Mutating a minibinder against a Priunavirus beta-sandwich protein

The target is an LtfC/p132/Gp6 beta-sandwich domain-containing protein from Priunavirus: MIENRVLDLSVDSKIAFAYVLKFQDVSVDPQGNTTTTDIDITGATFKSSIKDSLDDDGRLITDIDIRVATPNAGIATMTITKDKVDILEKAAVKDREKYNPRIRFVGYYDVIMTMPNKTPIRILEGKVYINDGVTG

The starting binder, 80 residues long, is: QDERYRLLSEKDLLKAFEKLSDFRYNGNPDPDSEGTIEFDIEDDGKKLPVIVFFKVFPIDKDGDRYFIIMTLALYLKELN

This is the structural model for those sequences.
């Protein structure tokens, strides 16, 4: 069972953040064999913002860069540069999480994907946290 | 430029996705939507172990289309 589109991000302070996204179809034939086919994401665009609130008056903190890397293979990268991570660190709340005191809440993000000639869809959403690391 | 995220080639990314496919669906008709995989990549002739977290998400509610998120490269520079 595949869960909804929620994925919280834990961003390490002082270093850039990156994920890789792989878009594919997965099917099982009548004999039980699994087939994986890459989705061609040529011409796909992405928009992603990090805001301090889910409300309409939420303020933009920064954005997440999502770029098509290998379109025929369905590969994109999802990155936050170190300079943007520094912005997240300054925006993070001062209170630390009780269960992990190195983690501070920053805000909320989503990712909207638009395939050519298709309506936009929200493929990810969640919370953003800064992780101060072992030494910090 | 962030060299930490430039250590993996397209070949290494494809290798990771091949291992993910084998792990999830090898004999399992209802695979887990998240987990970890381990594999070796080759960097300058050296084998570097990589631990990758993955999570599978639906692209749309009516289709069978999915995307997979992988956390890569954070361990490559720190596991030397």
């Amino acid at each position: 069972m595949i869960e909804n589109r929620v994925l919280d991000l834990s961003v390490d302070s002082k270093i850039a953040f990156a994920y890789v996204l792989k878009f594919q179809d997965v099917s099982v034939d009548p004999q039980g064999n699994t087939t994986t086919t890459d989705i061609d994401i040529t011409g796909a665009t992405f928009k992603s913002s990090i805001k301090d609130s889910l409300d309409d008056d939420g303020r933009l903190i920064t954005d997440i860069d999502i770029r098509v890397a290998t379109p025929n293979a369905g590969i994109a990268t999802m990155t936050i540069t170190k300079d943007k991570v520094d912005i997240l660190e300054k925006a993070a709340v001062k209170d630390r999480e009780k269960y992990n005191p190195r983690i501070r809440f920053v805000g909320y993000y989503d990712v909207i994907m638009t395939m050519p000639n298709k309506t936009p869809i929200r493929i990810l959403e969640g919370k953003v946290y800064i992780n101060d690391g072992v030494t910090g | 430029q962030d060299e930490r995220y430039r250590l993996l080639s397209e070949k290494d990314l494809l290798k990771a996705f091949e291992k993910l496919s084998d792990f999830r669906y090898n004999g399992n008709p209802d695979p887990d939507s998240e987990g970890t995989i381990e594999f070796d990549i080759e960097d300058d002739g050296k084998k570097l172990p990589v631990i990758v977290f993955f999570k599978v998400f639906p692209i749309d509610k009516d289709g069978d289309r999915y995307f997979i998120i992988m956390t890569l490269a954070l361990y490559l520079k720190e596991l030397n």

The site centres on the target strand running from A18 to V26. The binder's third strand pairs with it through backbone hydrogen bonds, while binder F57, I59, F67 and I69 cover a hydrophobic patch formed by target L7, Y19, L21, F23, I123 and L124. The binder's helix rests against target V20, K22, T34 and I75.

All structures and binding effects here are computed predictions, with nothing measured experimentally. Each design is made from the running best, and its mutations carry forward only if it improves on it.

With S to L at position 21, D to W at position 64 and R to Y at position 65, the starting design becomes a weaker predicted binder. Tyrosine cannot keep binder R65's salt bridge to target D25, but the complex cannot be modelled reliably, so the cause stays open.

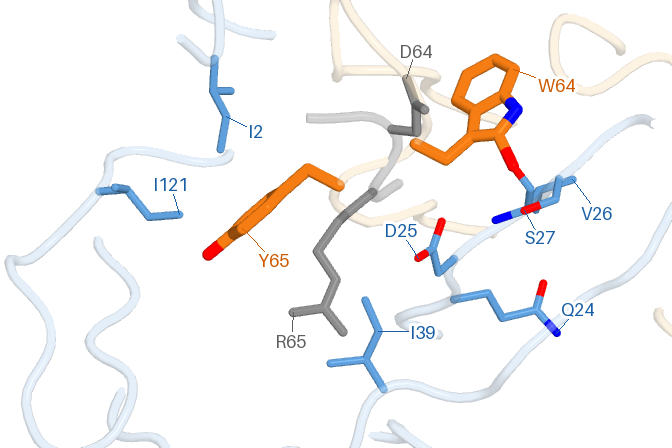
R to Y at position 65 and D to W at position 64 near target D25, V26 and I39, with old side chains gray, new ones orange and target residues blue. Dashes in these pictures mark polar contacts in a single prediction; some don't hold up in repeat predictions, and the text doesn't count them.

Combining E to S at position 10, K to E at position 61 and R to E at position 65 is likely neutral for binding. Binder S10 and E61 make no lasting contact. Binder E65 still lies against target D25 and I39 despite sharing the aspartate's charge, which suggests the salt bridge is dispensable here.

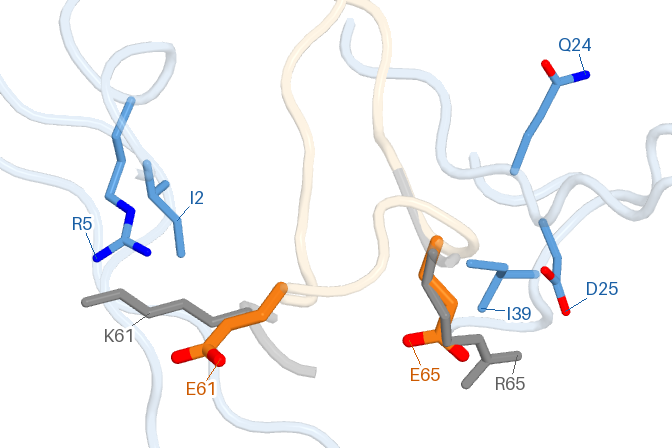
R to E at position 65 and K to E at position 61, with target R5, D25 and I39.

Given E to Q at position 10, D to Y at position 30 and T to I at position 71, predicted binding stays about level. Binder I71 keeps target Y19 and adds L7 and L124, as suits a more hydrophobic side chain. However, the binder shifts, its strand pairing rearranges and its R65 loses packing, perhaps cancelling the gain.

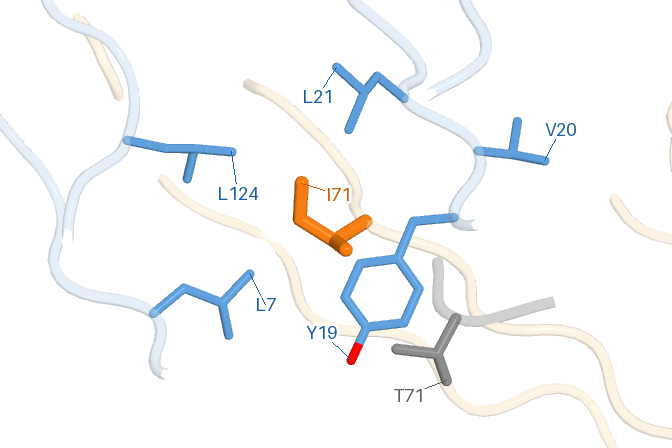
T to I at position 71 near target L7, Y19 and L124, with the old binder laid onto the new pose.

Applying S to D at position 21, D to K at position 64 and M to L at position 70 yields a tighter predicted binder, the new running best. Binder K64 gains a backbone hydrogen bond with target V26, binder L70 keeps the one with target V20, and binder D21 only brushes the target. Longer strand pairing may help, as may removing a negative charge near target D25, though no mutation is tested alone.

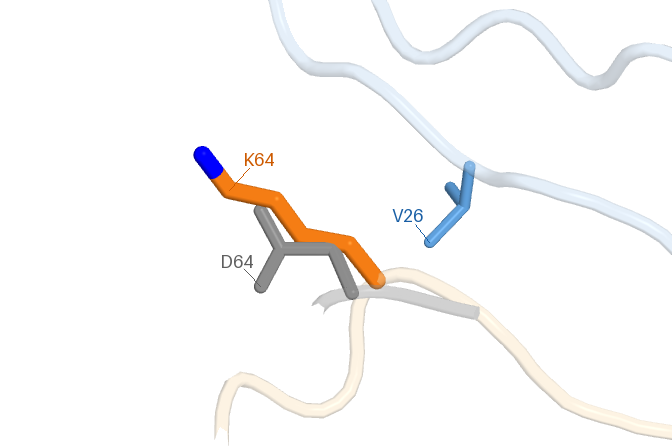
D to K at position 64, with target V26.

The variant with K to L at position 64 and I to H at position 68 is a weaker predicted binder than the running best. The two positions lose their backbone hydrogen bonds to target V26 and K22, respectively. Binder H68 leans on target F23 instead, apparently a poor exchange for strand pairing.

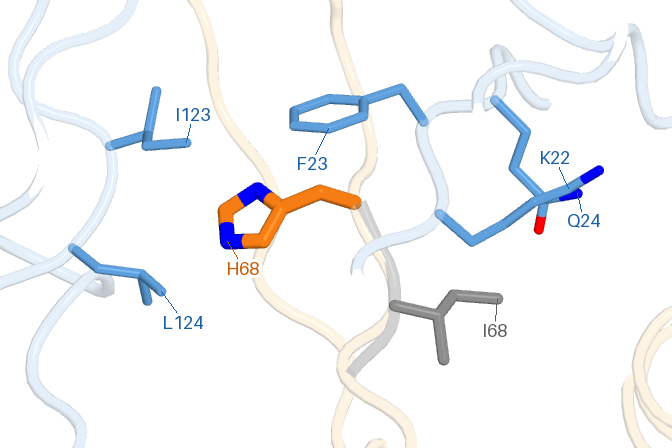
I to H at position 68, with target K22, F23 and Q24.

Together, F to W at position 57, I to K at position 59 and F to Y at position 67 are likely very detrimental to binding. No dependable pose emerges. The old side chains cover target L7, L21, F23 and L124, a greasy surface that probably accepts extra bulk, a charge or a hydroxyl poorly.

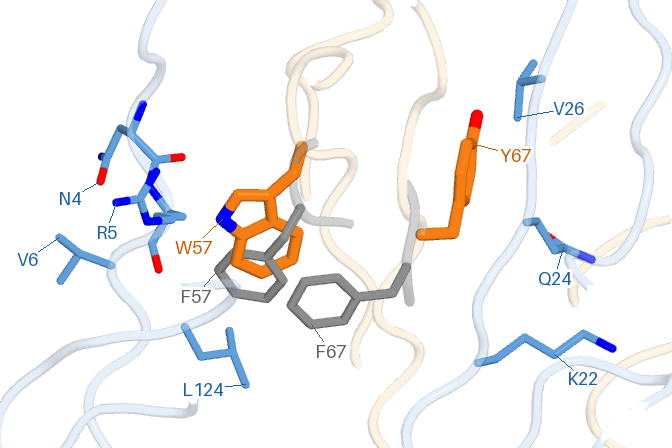
F to W at position 57 and F to Y at position 67, with target R5, K22 and L124.

Predicted binding drops with R to K at position 65 and L to F at position 70. The shorter binder K65 only grazes target D25. Binder F70 pairs with target K22 instead of V20, and binder F67 loses target L21, suggesting that the strand has slipped out of register.

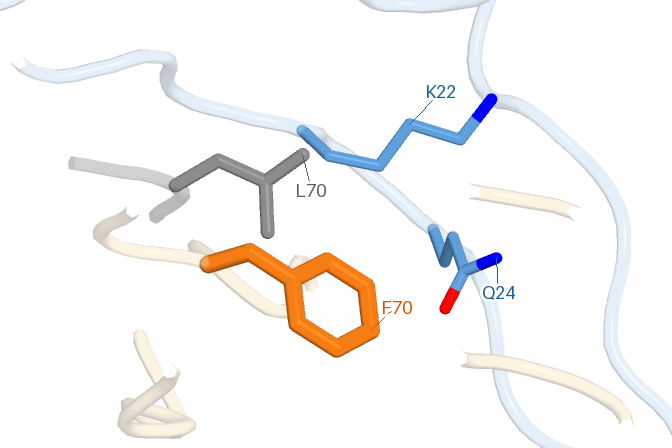
L to F at position 70 near target K22 and Q24, with the old binder laid onto the new pose.

Introducing Y to L at position 66 and F to I at position 67 yields a tighter modelled binder, which becomes the running best. Binder L66 keeps the backbone bond to target Q24 and the packing on V26, while binder I67 still covers target L21, F23 and L124. Smaller aliphatic side chains may fit more easily, although no added contact explains the gain.

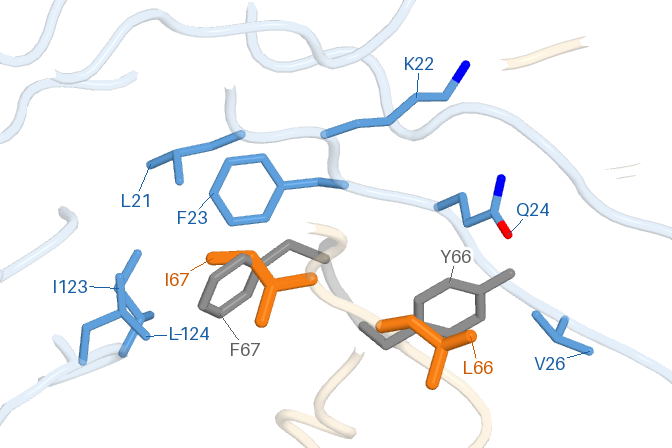
Y to L at position 66 and F to I at position 67, with target L21, F23, V26 and L124.

The design with L to D at position 14, F to I at position 17 and I to M at position 69 is predicted to be a weaker binder. In a shifted pose, binder I17 keeps target K22 but loses V20 and I75, and binder M69 leaves the hydrophobic patch for target V20. Binder D14 makes no lasting contact. Thinner packing from both helix and strand is a plausible cause.

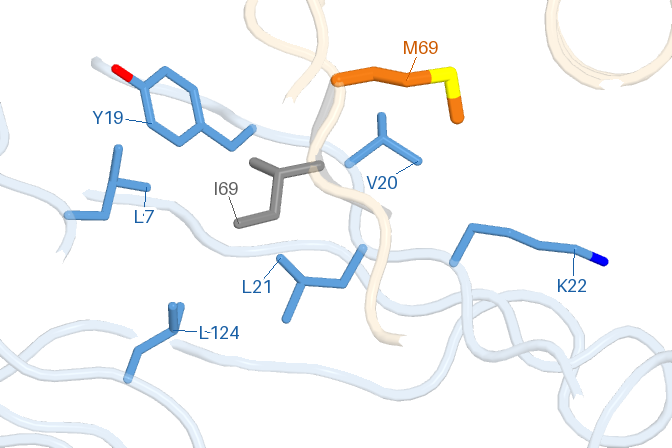
I to M at position 69, with target Y19, V20, L21 and L124.

D to T at position 2, F to D at position 57 and I to Y at position 68 are expected to be strongly detrimental to binding. The binder can no longer be placed with confidence. Aspartate is a poor substitute for a ring lying on target R5, L7 and L124, though tyrosine might also disturb the pairing with target K22.

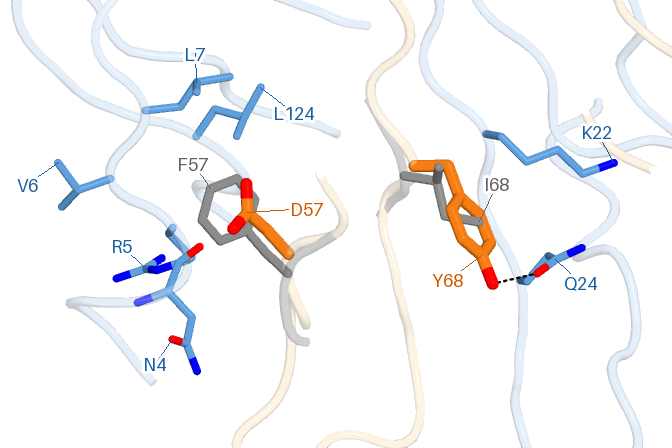
F to D at position 57 and I to Y at position 68, with target R5, L7, K22 and L124.

With Y to H at position 5, E to I at position 10 and K to R at position 55, computed binding falls sharply. Isoleucine cannot make binder E10's hydrogen bond to target T70. The pose also moves, and binder D21 and Y25 lose target T36 and T34. Since position 10 tolerates serine and glutamine in earlier designs, losing glutamate may be only part of the explanation.

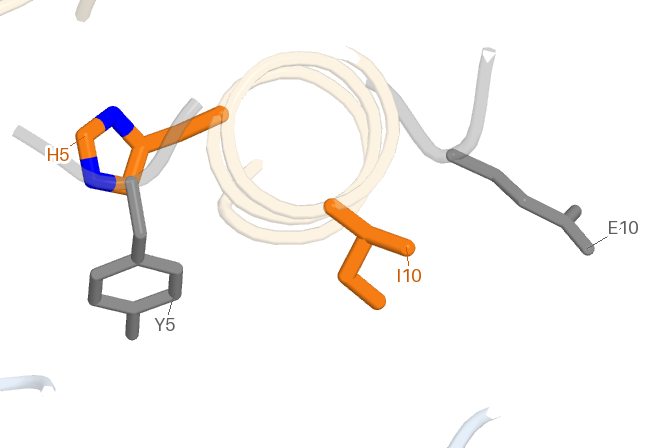
E to I at position 10 and Y to H at position 5, with the old binder laid onto the new pose and no target residue near enough to draw.

Applying Y to L at position 5, D to M at position 60 and R to K at position 65 yields a much looser predicted binder. Binder L5 picks up target A18 and T79, and binder M60 reaches target M1. These peripheral gains apparently cannot offset a shifted pose that loses the salt bridge to target D25 and helix contacts with target T34 and T36.

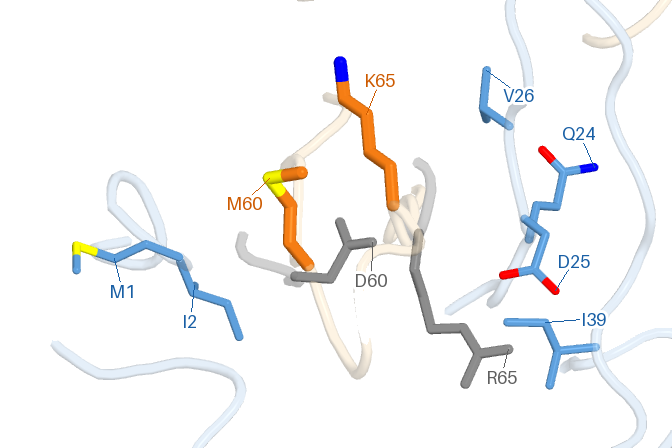
R to K at position 65 and D to M at position 60, with target M1, D25 and I39.

The variant with Q to S at position 1, I to V at position 68 and L to M at position 72 is a stronger predicted binder and takes over as the running best. Binder V68, still beta-branched and suited to a strand, keeps the backbone bond to target K22 and the packing on Q24. The other two positions have no lasting contact before or after, so the contacts leave the improvement unexplained.

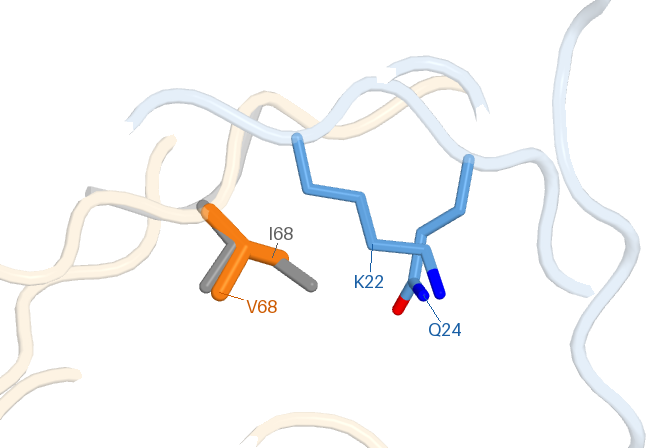
I to V at position 68, with target K22 and Q24.

L to Q at position 13 with N to D at position 26 is likely very harmful to binding. Polar binder Q13 gives up leucine's packing on target V20, while binder D26 just skims target T34 and T36. The pose shifts and hydrogen bonds to target T70 and T36 disappear, so either mutation may be unseating the helix.

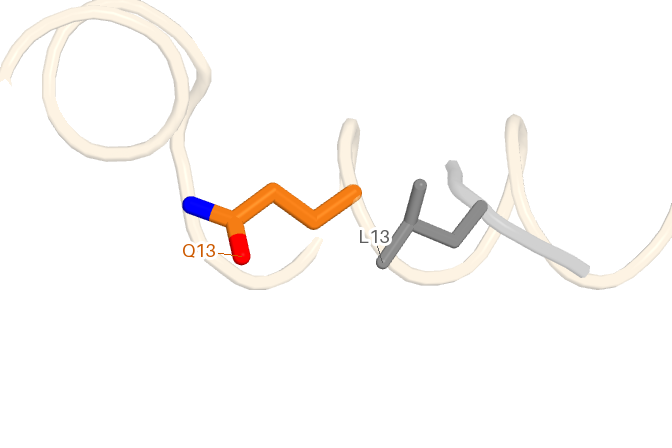
L to Q at position 13, with the old binder laid onto the new pose and no target residue within drawing range.

Given P to V at position 29 and I to P at position 59, predicted binding drops steeply. Position 29 stays out of contact, but binder P59 trades target F23 and I123 for V26 as the pose moves and helix contacts are lost. Proline probably both reshapes the loop and removes a useful hydrophobic anchor.

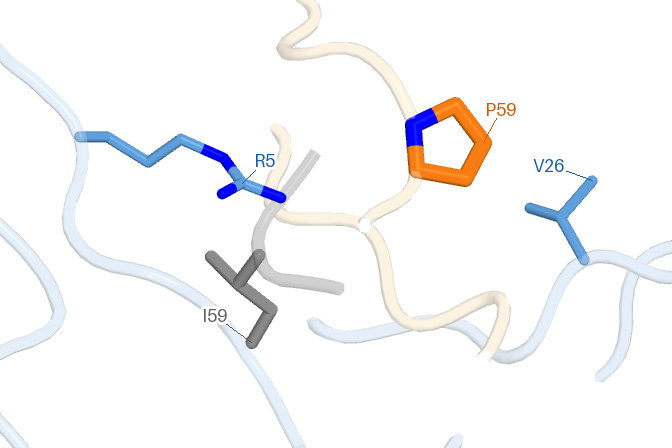
I to P at position 59 near target R5 and V26, with the old binder laid onto the new pose.

Making L to W at position 66 and L to I at position 70 yields a far looser modelled binder. Both backbone bonds survive, but binder I70 no longer packs against target V20, and binder I59 and I67 lose target F23 and L124, respectively. Added bulk or altered branching seems to spoil neighbouring packing even with the strand still paired.

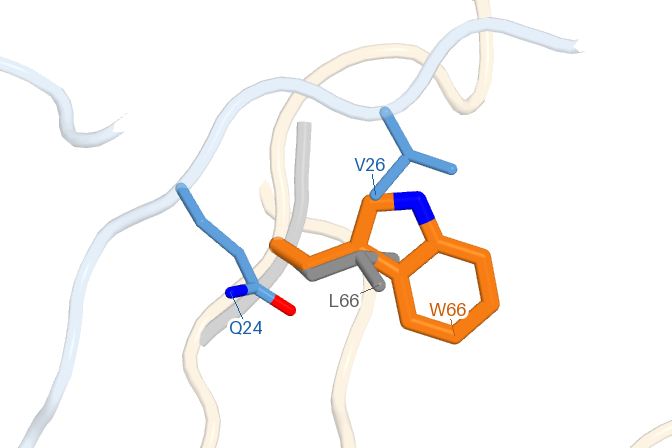
L to W at position 66, with target Q24 and V26.

The design with K to E at position 19 and K to E at position 61 is predicted to bind about as well as the running best. Position 19 stays out of contact, and binder E61 gains a hydrogen bond to the backbone of target M1. A bond to a presumably mobile chain end may be worth little.

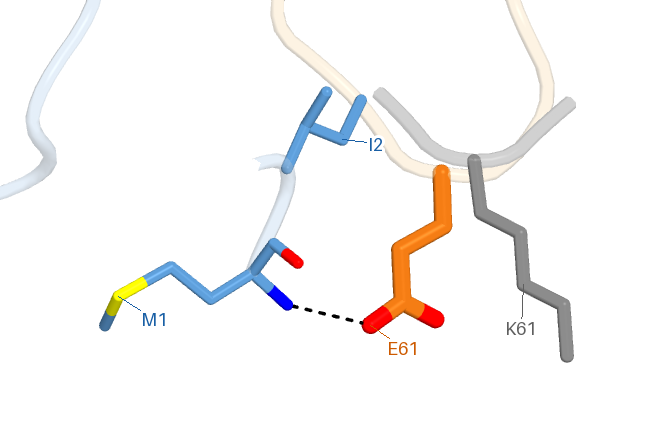
K to E at position 61, with target M1 and I2.

D to E at position 22, I to P at position 59 and K to E at position 61 are expected to damage binding severely. Binder P59 again leaves target F23 and I123, and the helix loses contacts with target T34 and T36. Binder E22 makes no lasting contact and E61 is tolerated in the previous design, making proline the main suspect.

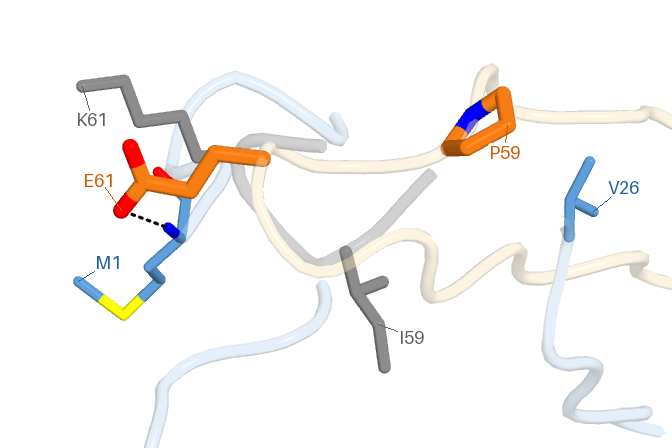
I to P at position 59 and K to E at position 61 near target M1 and V26, with the old binder laid onto the new pose.

The best design overall carries S1, D21, K64, L66, I67, V68, L70 and M72. It has a confidently modelled interface and is predicted to bind far better than the start: SDERYRLLSEKDLLKAFEKLDDFRYNGNPDPDSEGTIEFDIEDDGKKLPVIVFFKVFPIDKDGKRLIVILTMALYLKELN

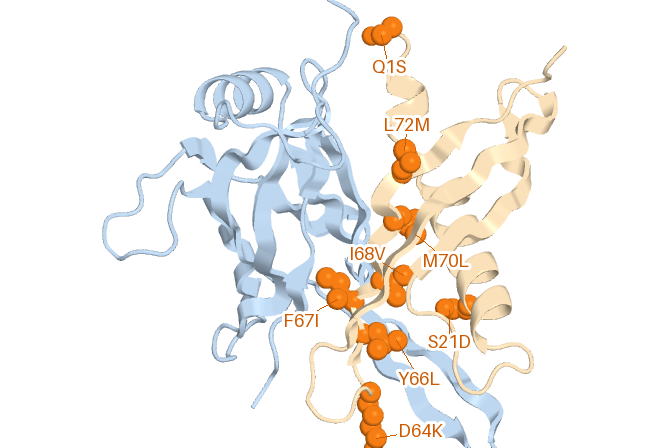
The whole final complex, with the target pale blue, the binder pale orange and side chains that differ from the start as orange spheres.

The predictions favor a binder strand held in register, with positions 64, 66, 68 and 70 hydrogen bonded to the backbone of target V26, Q24, K22 and V20. The preferred combination is lysine at 64 and moderately sized aliphatic residues from 66 to 70. Binder F57, I59, I67 and I69 supply hydrophobic cover for the patch around target L21, F23 and L124. On the helix, hydrophobic L13 and F17 sit on target V20, Y25 lies against target T34, and polar E10 and D21 hydrogen bond to target T70 and T36. Binder R65 pairs with target D25, though that charge match appears optional.

Because the mutations come in groups, the warnings are inferences. The predictions disfavor proline at binder position 59, charged or polar replacements at 13, 57 and 59, tryptophan at 66, and rings at 68 or 70. Above all, they favor keeping the strand and helix seated together over collecting new contacts at the rim.